# Reading a minibinder's interface with a SiaC family protein

The target is a SiaC family regulatory phosphoprotein domain-containing protein from a Bacteroidales bacterium, possibly one domain of a larger chain.

Target sequence: MEPLVFEATSHLPEIVFNPDGRLKMEGRCIPEDVFKLFNPMIEYVRELHAANVTFDVNLEYFNTATSKKLMELFKTIDANNKVGSILINWHFEEGDEDSIDMAEIYEESLLRSEFRYHEYAEA

The site is mostly helical, taking in target residues between Ser67 and Thr76 and between Glu97 and Ser109. A 93-residue minibinder faces it with a five-stranded sheet.

Starting binder: MIEIRRRGHRIVAVLKEKIDGVDVEFRLVITGPKRLYYVFISEVDYIVDMFAVPFERDARSLSEEELKELLLKLKEEYREEVEKAIREVLARR

Co-folded model of the target and the binder:
Amino acid sequence: MEPLVFEATSHLPEIVFNPDGRLKMEGRCIPEDVFKLFNPMIEYVRELHAANVTFDVNLEYFNTATSKKLMELFKTIDANNKVGSILINWHFEEGDEDSIDMAEIYEESLLRSEFRYHEYAEA
Amino acid sequence: MIEIRRRGHRIVAVLKEKIDGVDVEFRLVITGPKRLYYVFISEVDYIVDMFAVPFERDARSLSEEELKELLLKLKEEYREEVEKAIREVLARR
């Protein structure tokens, strides 16, 4: 299983999904076709076999379509019995109440995924 | 039956139903004084739809009976949106 890597653009995040369970999504997420972006990621995590998943999510901005697909992505990881532990590191800018609210909604909807919240100051 | 859960500052009311053979959850999620969300989840197909709900008073002051009443009210208010979401999921299978 090879790493899944997408280079960041002004509208799409950097994606680095490693077969050892180290996952990253960083940047802005405003895809024109949300399925084209997310389907490879969802399929990757559905097939993932790792003792530990650590998923660092640092989205400066994302739209409603992304928020729905992000839930599907998290649920796919959460339901994958080939993965041992699941830690989602949610990074958010100080004062971004919408970002933290969304992460809390995700956490409440997942069965065994652990969330950790990492606030950062505006640069 | 509507189950109420409290975890720290967060309050969640959950109603589980089956619609057209799909197991679904309707959730009212309160994350702060005026921060309230109506959330629809399919446990089978991972459908999620979320609606921010304008709320003019402190949502954390709602009693359990008021929470249940509000969830049922929102469920009826968003019934057509939920039915559309379910049809779209079933059409993709």

Every structure and every effect on binding here is computed, not measured. All swaps are in the binder, and each variant is compared with the parent, the best design up to that point.

## The binder's later strands

Problem: What follows from Arg27 to Asp in strand 3, with Ala52 to Val in strand 5?

Solution: The predicted effect is positive, and this variant becomes the parent. Arg27 gives up a hydrogen bond to the backbone of target Glu108, and neither new residue touches the target steadily. The contacts leave the gain unexplained.

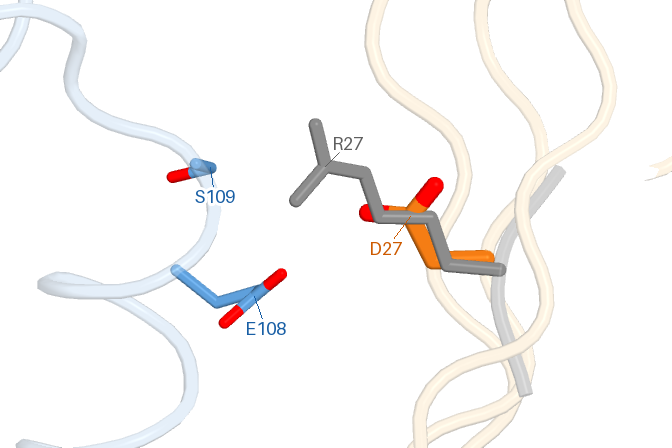
Arg27 to Asp near target Glu108 and Ser109, with the old side chain gray, the new one orange and target residues blue. The close-ups each come from a single predicted structure, whose polar contacts are dashed; a bond that most other predictions lack is treated as absent in the text.

Problem: How does Tyr46 to Arg, in a loop, fare with Asp49 to Gly in strand 5?

Solution: The predicted effect is strongly negative, with no reliable pose. In the parent, Tyr46 rests against target Lys75 and Asp49 forms a salt bridge with target Lys68. Adding positive charge and removing negative charge near lysines could both hurt.

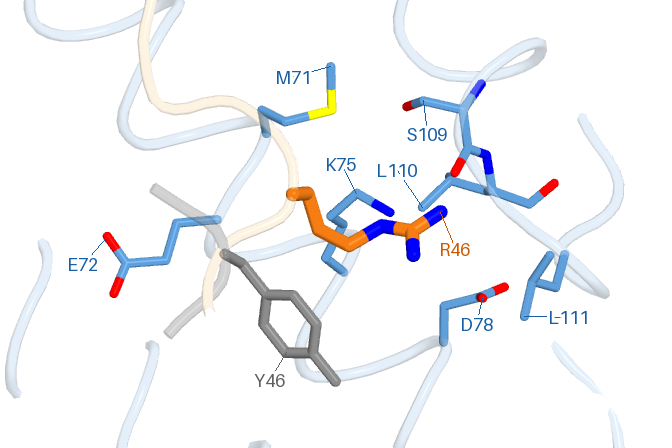
Tyr46 to Arg, overlaid on the parent's pose near target Glu72 and Lys75.

Problem: What does Ile41 to Val do in strand 4?

Solution: The predicted effect is neutral, so the parent stays. Valine is one carbon smaller but still lies against target Lys75, suggesting that the extra carbon is dispensable.

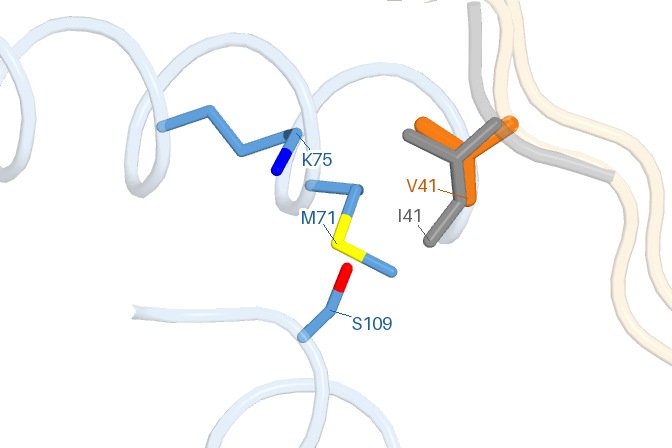
Ile41 to Val beside target Met71 and Lys75.

Problem: What comes of Tyr37 to Arg in strand 4, plus Tyr46 to His?

Solution: A large negative effect is predicted, and the binder's placement becomes uncertain. Tyr37 hydrogen-bonds to target Asp101 and covers target Ile105, a double role that flexible arginine may fill poorly. Changing the ring beside target Lys75 may also contribute.

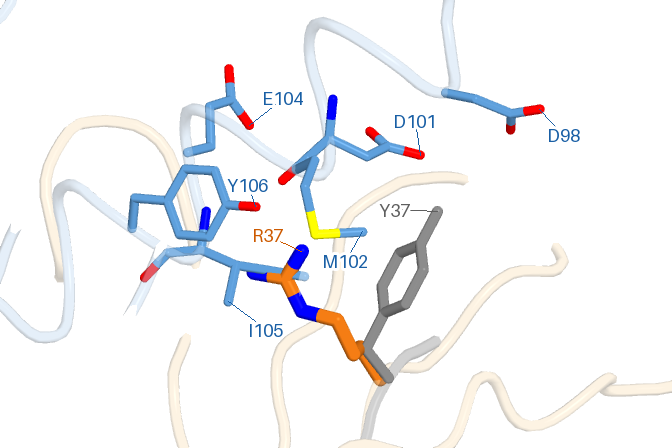
Tyr37 to Arg, overlaid on the parent's pose near target Asp101 and Ile105.

Problem: How do Ile47 to Leu and Asp49 to Glu fare in strand 5?

Solution: Their predicted effect is positive, and both are kept. Neither residue at 47 makes lasting target contact, while Glu49 preserves the salt bridge to target Lys68. Its longer reach may help, but neither swap is tested alone.

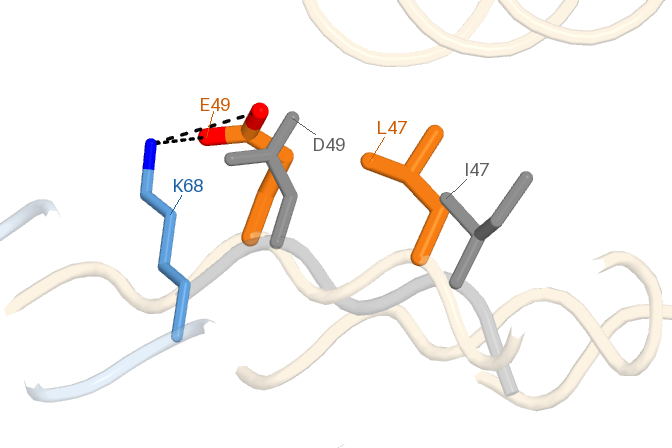
Asp49 to Glu and Ile47 to Leu, with target Lys68.

Problem: What about Val48 to Thr in the same strand?

Solution: This swap has a positive predicted effect and joins the parent. Threonine keeps valine's branched shape and its contact with target Met71, adding a hydroxyl that may suit the polar surroundings. Binder Ile41 now also meets target Met71, and binder Arg92 meets target Phe35.

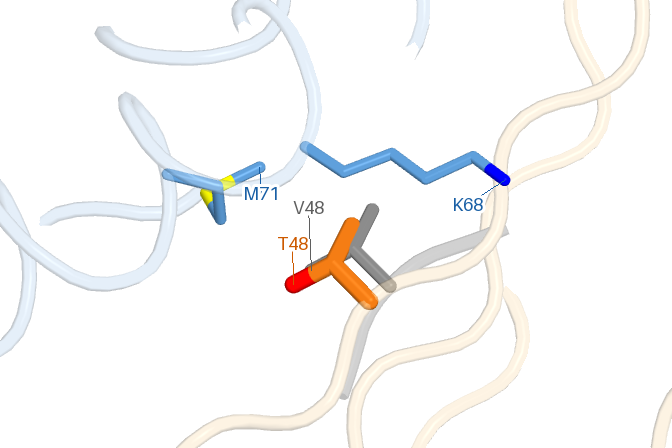
Val48 to Thr beside target Lys68 and Met71.

## The sheet and its loops

Problem: What happens with Arg35 to Ile and Tyr37 to Asp, both in strand 4?

Solution: The predicted effect is sharply negative, and no dependable complex emerges. Arg35 forms salt bridges with target Glu97, Asp98 and Asp101, which isoleucine cannot do. Asp37 would replace a hydrogen-bond donor to target Asp101 with a like charge, probably adding repulsion.

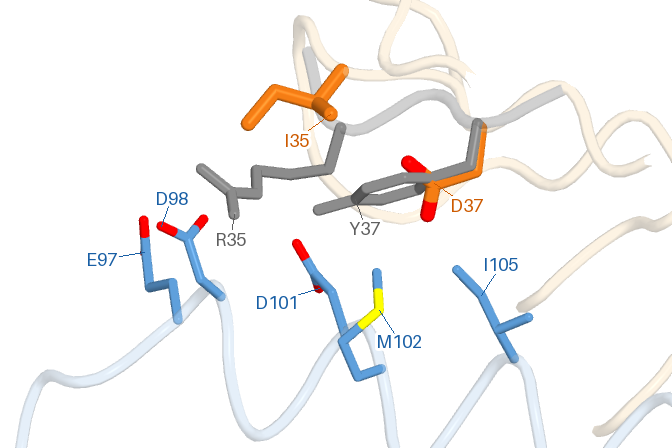
Tyr37 to Asp and Arg35 to Ile, overlaid on the parent's pose near target Glu97, Asp98 and Asp101.

Problem: Where does Arg5 to Asn in strand 1 lead, alongside Tyr46 to Gln?

Solution: It leads to a large negative predicted effect and an uncertain pose. Arg5 only grazes target Glu108, whereas Tyr46 lies against target Glu72 and Lys75. The ring's removal is a suspect, but so is the loss of positive charge near an acid.

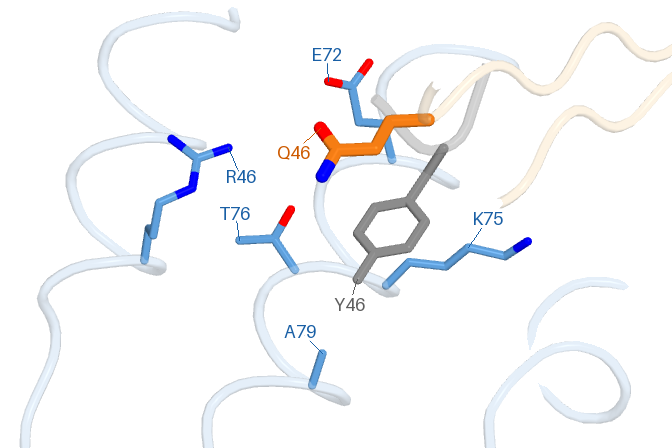
Tyr46 to Gln near target Glu72, Lys75 and Thr76.

Problem: What results from Asp27 to Met, with Asp45 to Asn in a loop?

Solution: The predicted effect is strongly positive, giving a new parent. Asp27 only brushes target Ser109, but Met27 settles against it and target Glu108. Position 45 skims target Glu72 before and after, and binder Met50 gains contact with target Ser67 and Lys68. Both swaps remove a negative charge near a glutamate, so reduced repulsion may add to the better packing.

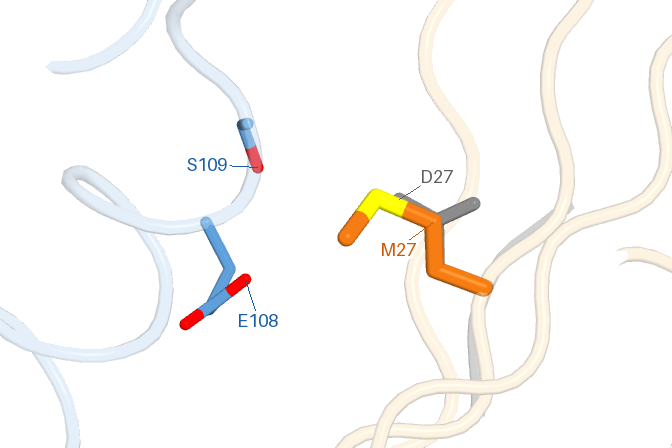
Asp27 to Met beside target Glu108 and Ser109.

Problem: How does His9 to Arg fare in the loop after strand 1?

Solution: Its predicted effect is negative. His9 lies against target Glu104 and hydrogen-bonds to it, while arginine finds no steady partner. Binder Arg5, Arg10 and Met27 also lose some contact with target Glu108. Fit seems to matter more here than opposite charge.

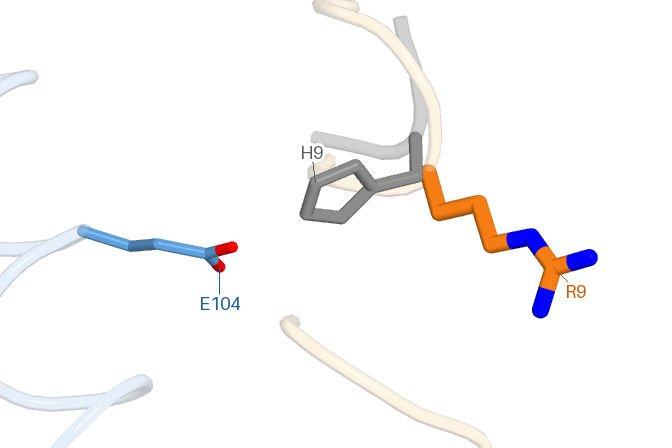
His9 to Arg near target Glu104.

Problem: What does Ile41 to Val do when paired with Tyr46 to Gly?

Solution: The prediction is a positive effect, and both swaps carry forward. The smaller residues make only glancing contacts, with position 46 easing off target Glu72 and Lys75. Binder Glu25 gains a hydrogen bond to target Ser109 and binder Glu43 packs against target Lys75, though binder Glu49 loses its salt bridge. Val41 alone was neutral in an earlier parent, which hints that glycine lets the sheet reseat.

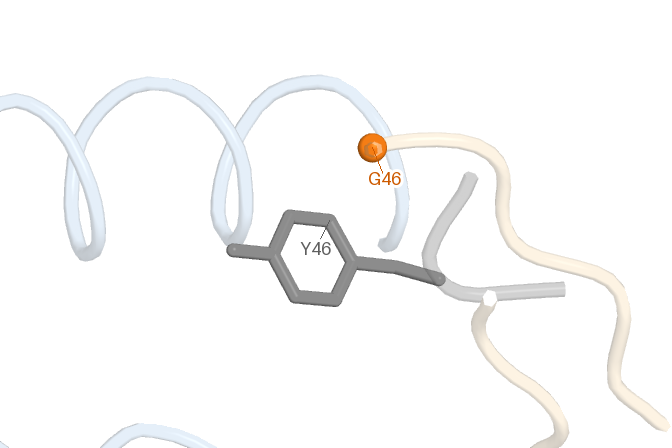
Tyr46 to Gly, with the old binder overlaid on the new pose.

## Strands facing the target helices

Problem: What follows from Arg35 to Tyr with Val52 to Ala?

Solution: The predicted effect is heavily negative, leaving no trustworthy pose. Val52 only skims target Met102 and Ile105, while Arg35 forms salt bridges with target Glu97 and Asp101. Losing that charge is the likelier cause.

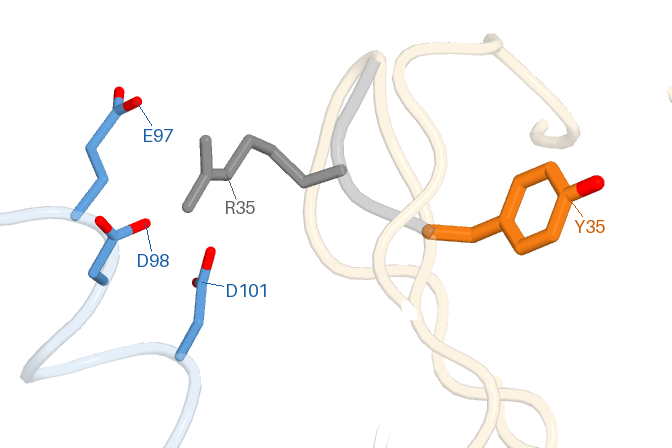
Arg35 to Tyr, overlaid on the parent's pose near target Glu97, Asp98 and Asp101.

Problem: How do Leu47 to His and Thr48 to Phe fare together?

Solution: A strongly negative effect is predicted. His47 has no lasting contact. Phe48 presses against target Met71 and Glu72, but Thr48's backbone hydrogen bond to that glutamate disappears, as does binder Glu25's bond to target Ser109. The bulky ring may displace the sheet.

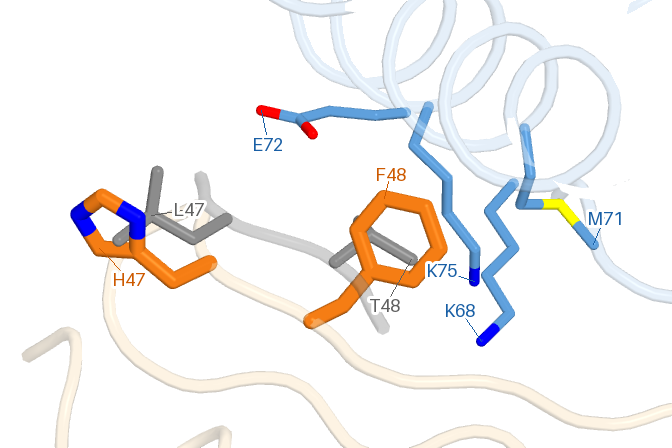
Thr48 to Phe and Leu47 to His near target Met71 and Glu72.

Problem: What about Phe26 to Arg in strand 3, with Leu47 to Phe?

Solution: The predicted effect is roughly neutral, and the parent stands. Position 26 stays clear of the target and position 47 just brushes target Glu72, which may explain the tolerance.

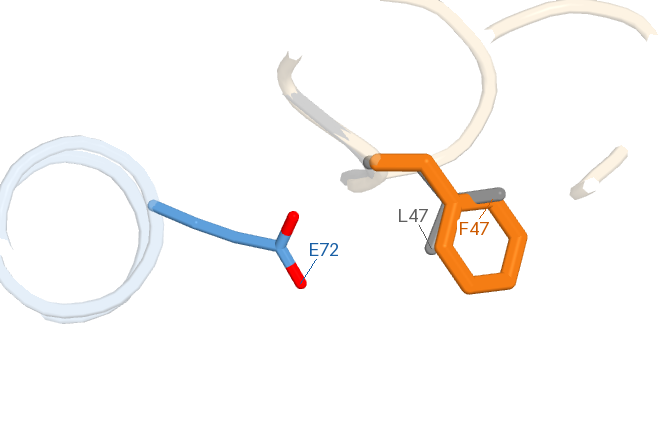
Leu47 to Phe near target Glu72.

Problem: What comes of Glu25 to Ser in strand 3 and Glu43 to Lys in strand 4?

Solution: The predicted effect is markedly negative, with no settled pose. Serine may be too short to keep Glu25's hydrogen bond to target Ser109. Lys43 would replace a salt bridge to target Lys75 with two like charges.

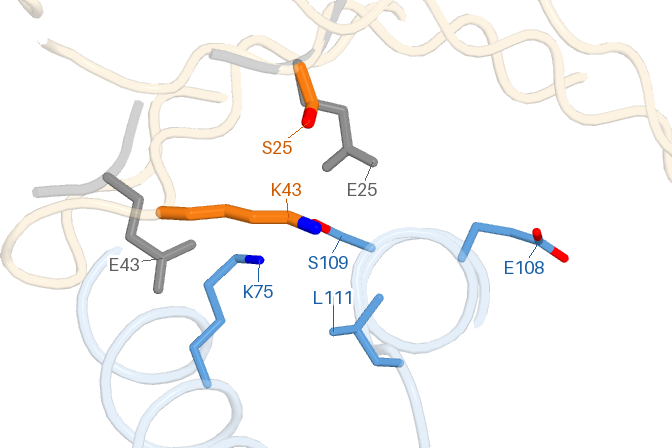
Glu43 to Lys and Glu25 to Ser, overlaid on the parent's pose near target Lys75 and Ser109.

Problem: What happens with Tyr37 to Thr, plus Met50 to Arg in strand 5?

Solution: Together they have a large negative predicted effect, and the binder cannot be placed reliably. Threonine probably falls short of tyrosine's partners, target Asp101 and Ile105. Met50 nestles against target Lys68 and Met71, where a positive charge seems ill suited.

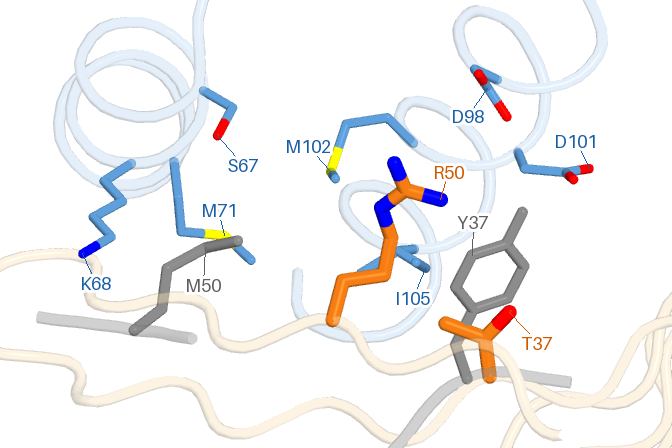
Met50 to Arg and Tyr37 to Thr, overlaid on the parent's pose near target Lys68, Met71 and Asp101.

## Strand 1, the loops and strand 5

Problem: What does Arg7 to Glu do in strand 1?

Solution: This single swap has a strongly negative predicted effect and yields no credible pose. Arg7 forms a salt bridge with target Glu108, so reversing its charge likely turns attraction into repulsion.

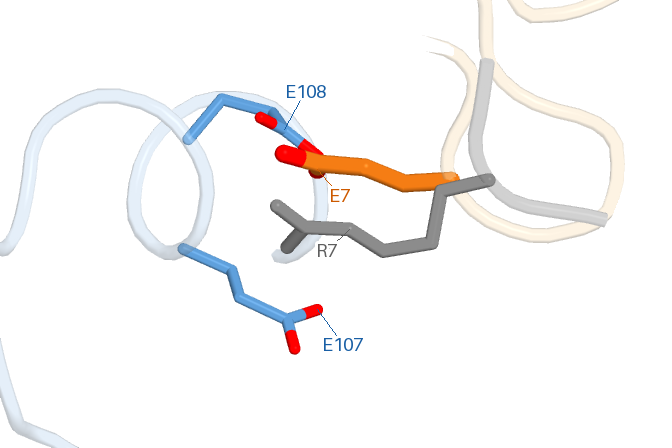
Arg7 to Glu, overlaid on the parent's pose near target Glu107 and Glu108.

Problem: How does His9 to Arg fare alongside Gly46 to Ile?

Solution: The predicted effect is deeply negative. The hydrogen bond from position 9 to target Glu104 again disappears. Ile46 gains contact with target Glu72 and Lys75, but binder Glu25 lets go of target Ser109, and binder Met27 of target Glu108. Arg9 was already unfavorable alone, so isoleucine's share is unclear.

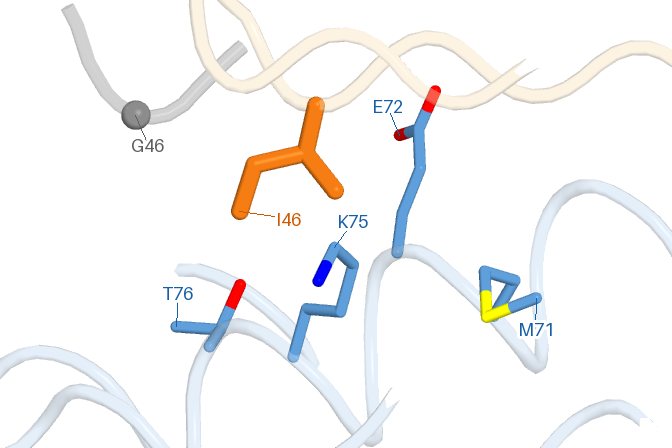
Gly46 to Ile beside target Glu72 and Lys75, with the old binder overlaid on the new pose.

Problem: What results from Gly46 to Ile with Thr48 to Leu?

Solution: Here too the predicted effect is large and negative. Both new side chains touch target Met71, yet position 48's backbone hydrogen bond to target Glu72 is lost, along with the same Glu25 and Met27 contacts. Added bulk may tilt strand 3 away from the target.

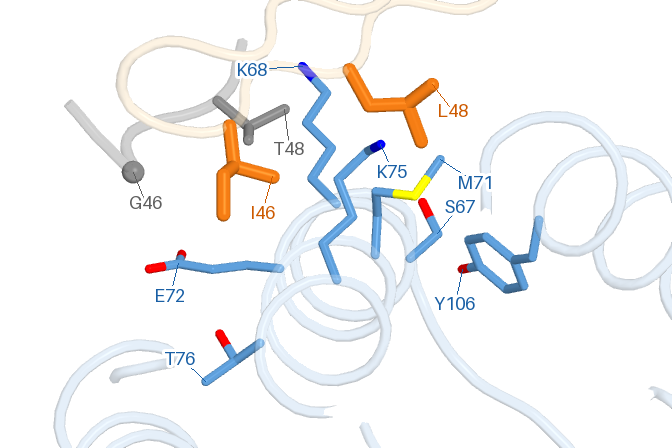
Thr48 to Leu and Gly46 to Ile near target Met71, Glu72 and Lys75, with the old binder overlaid on the new pose.

## What the target asks of a binder

The best design is the variant that pairs Val41 with Gly46, also carrying Met27, Asn45, Leu47, Thr48, Glu49 and Val52. Its predicted binding is far better than the starting design's, and its modelled interface is confident.

Final binder: MIEIRRRGHRIVAVLKEKIDGVDVEFMLVITGPKRLYYVFVSEVNGLTEMFVVPFERDARSLSEEELKELLLKLKEEYREEVEKAIREVLARR

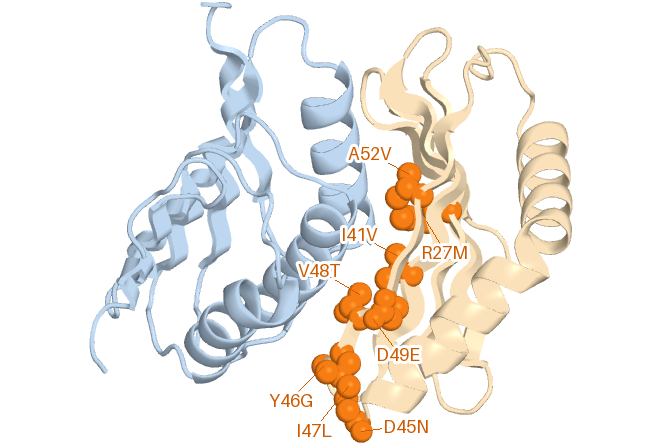
The final complex, with the target pale blue, the binder pale orange and side chains changed from the start as orange spheres.

The predictions favor positive charge facing the target's acids: binder Arg5, Arg7 and Arg10 around target Glu108, and binder Arg35 at target Glu97 and Asp101. Binder Glu43 supplies the opposite charge for target Lys75. Hydrogen bonds run from binder His9 to target Glu104, binder Thr31 and Tyr37 to target Asp101, and binder Glu25 to target Ser109.

For packing, they favor binder Val29, Tyr37 and Val39 over target Ile105, binder Met27 against target Glu108, and binder Met50 against target Lys68 and Met71. Small residues suit binder positions 46 and 48, with glycine at the first and threonine at the second, whose backbone bonds to target Glu72.

They disfavor an acid at binder position 7 and arginine at 9. Judging from paired swaps, it is also best to avoid replacing Arg35 or Tyr37, putting positive charge at 43 or 50, or adding bulk at 46 and 48.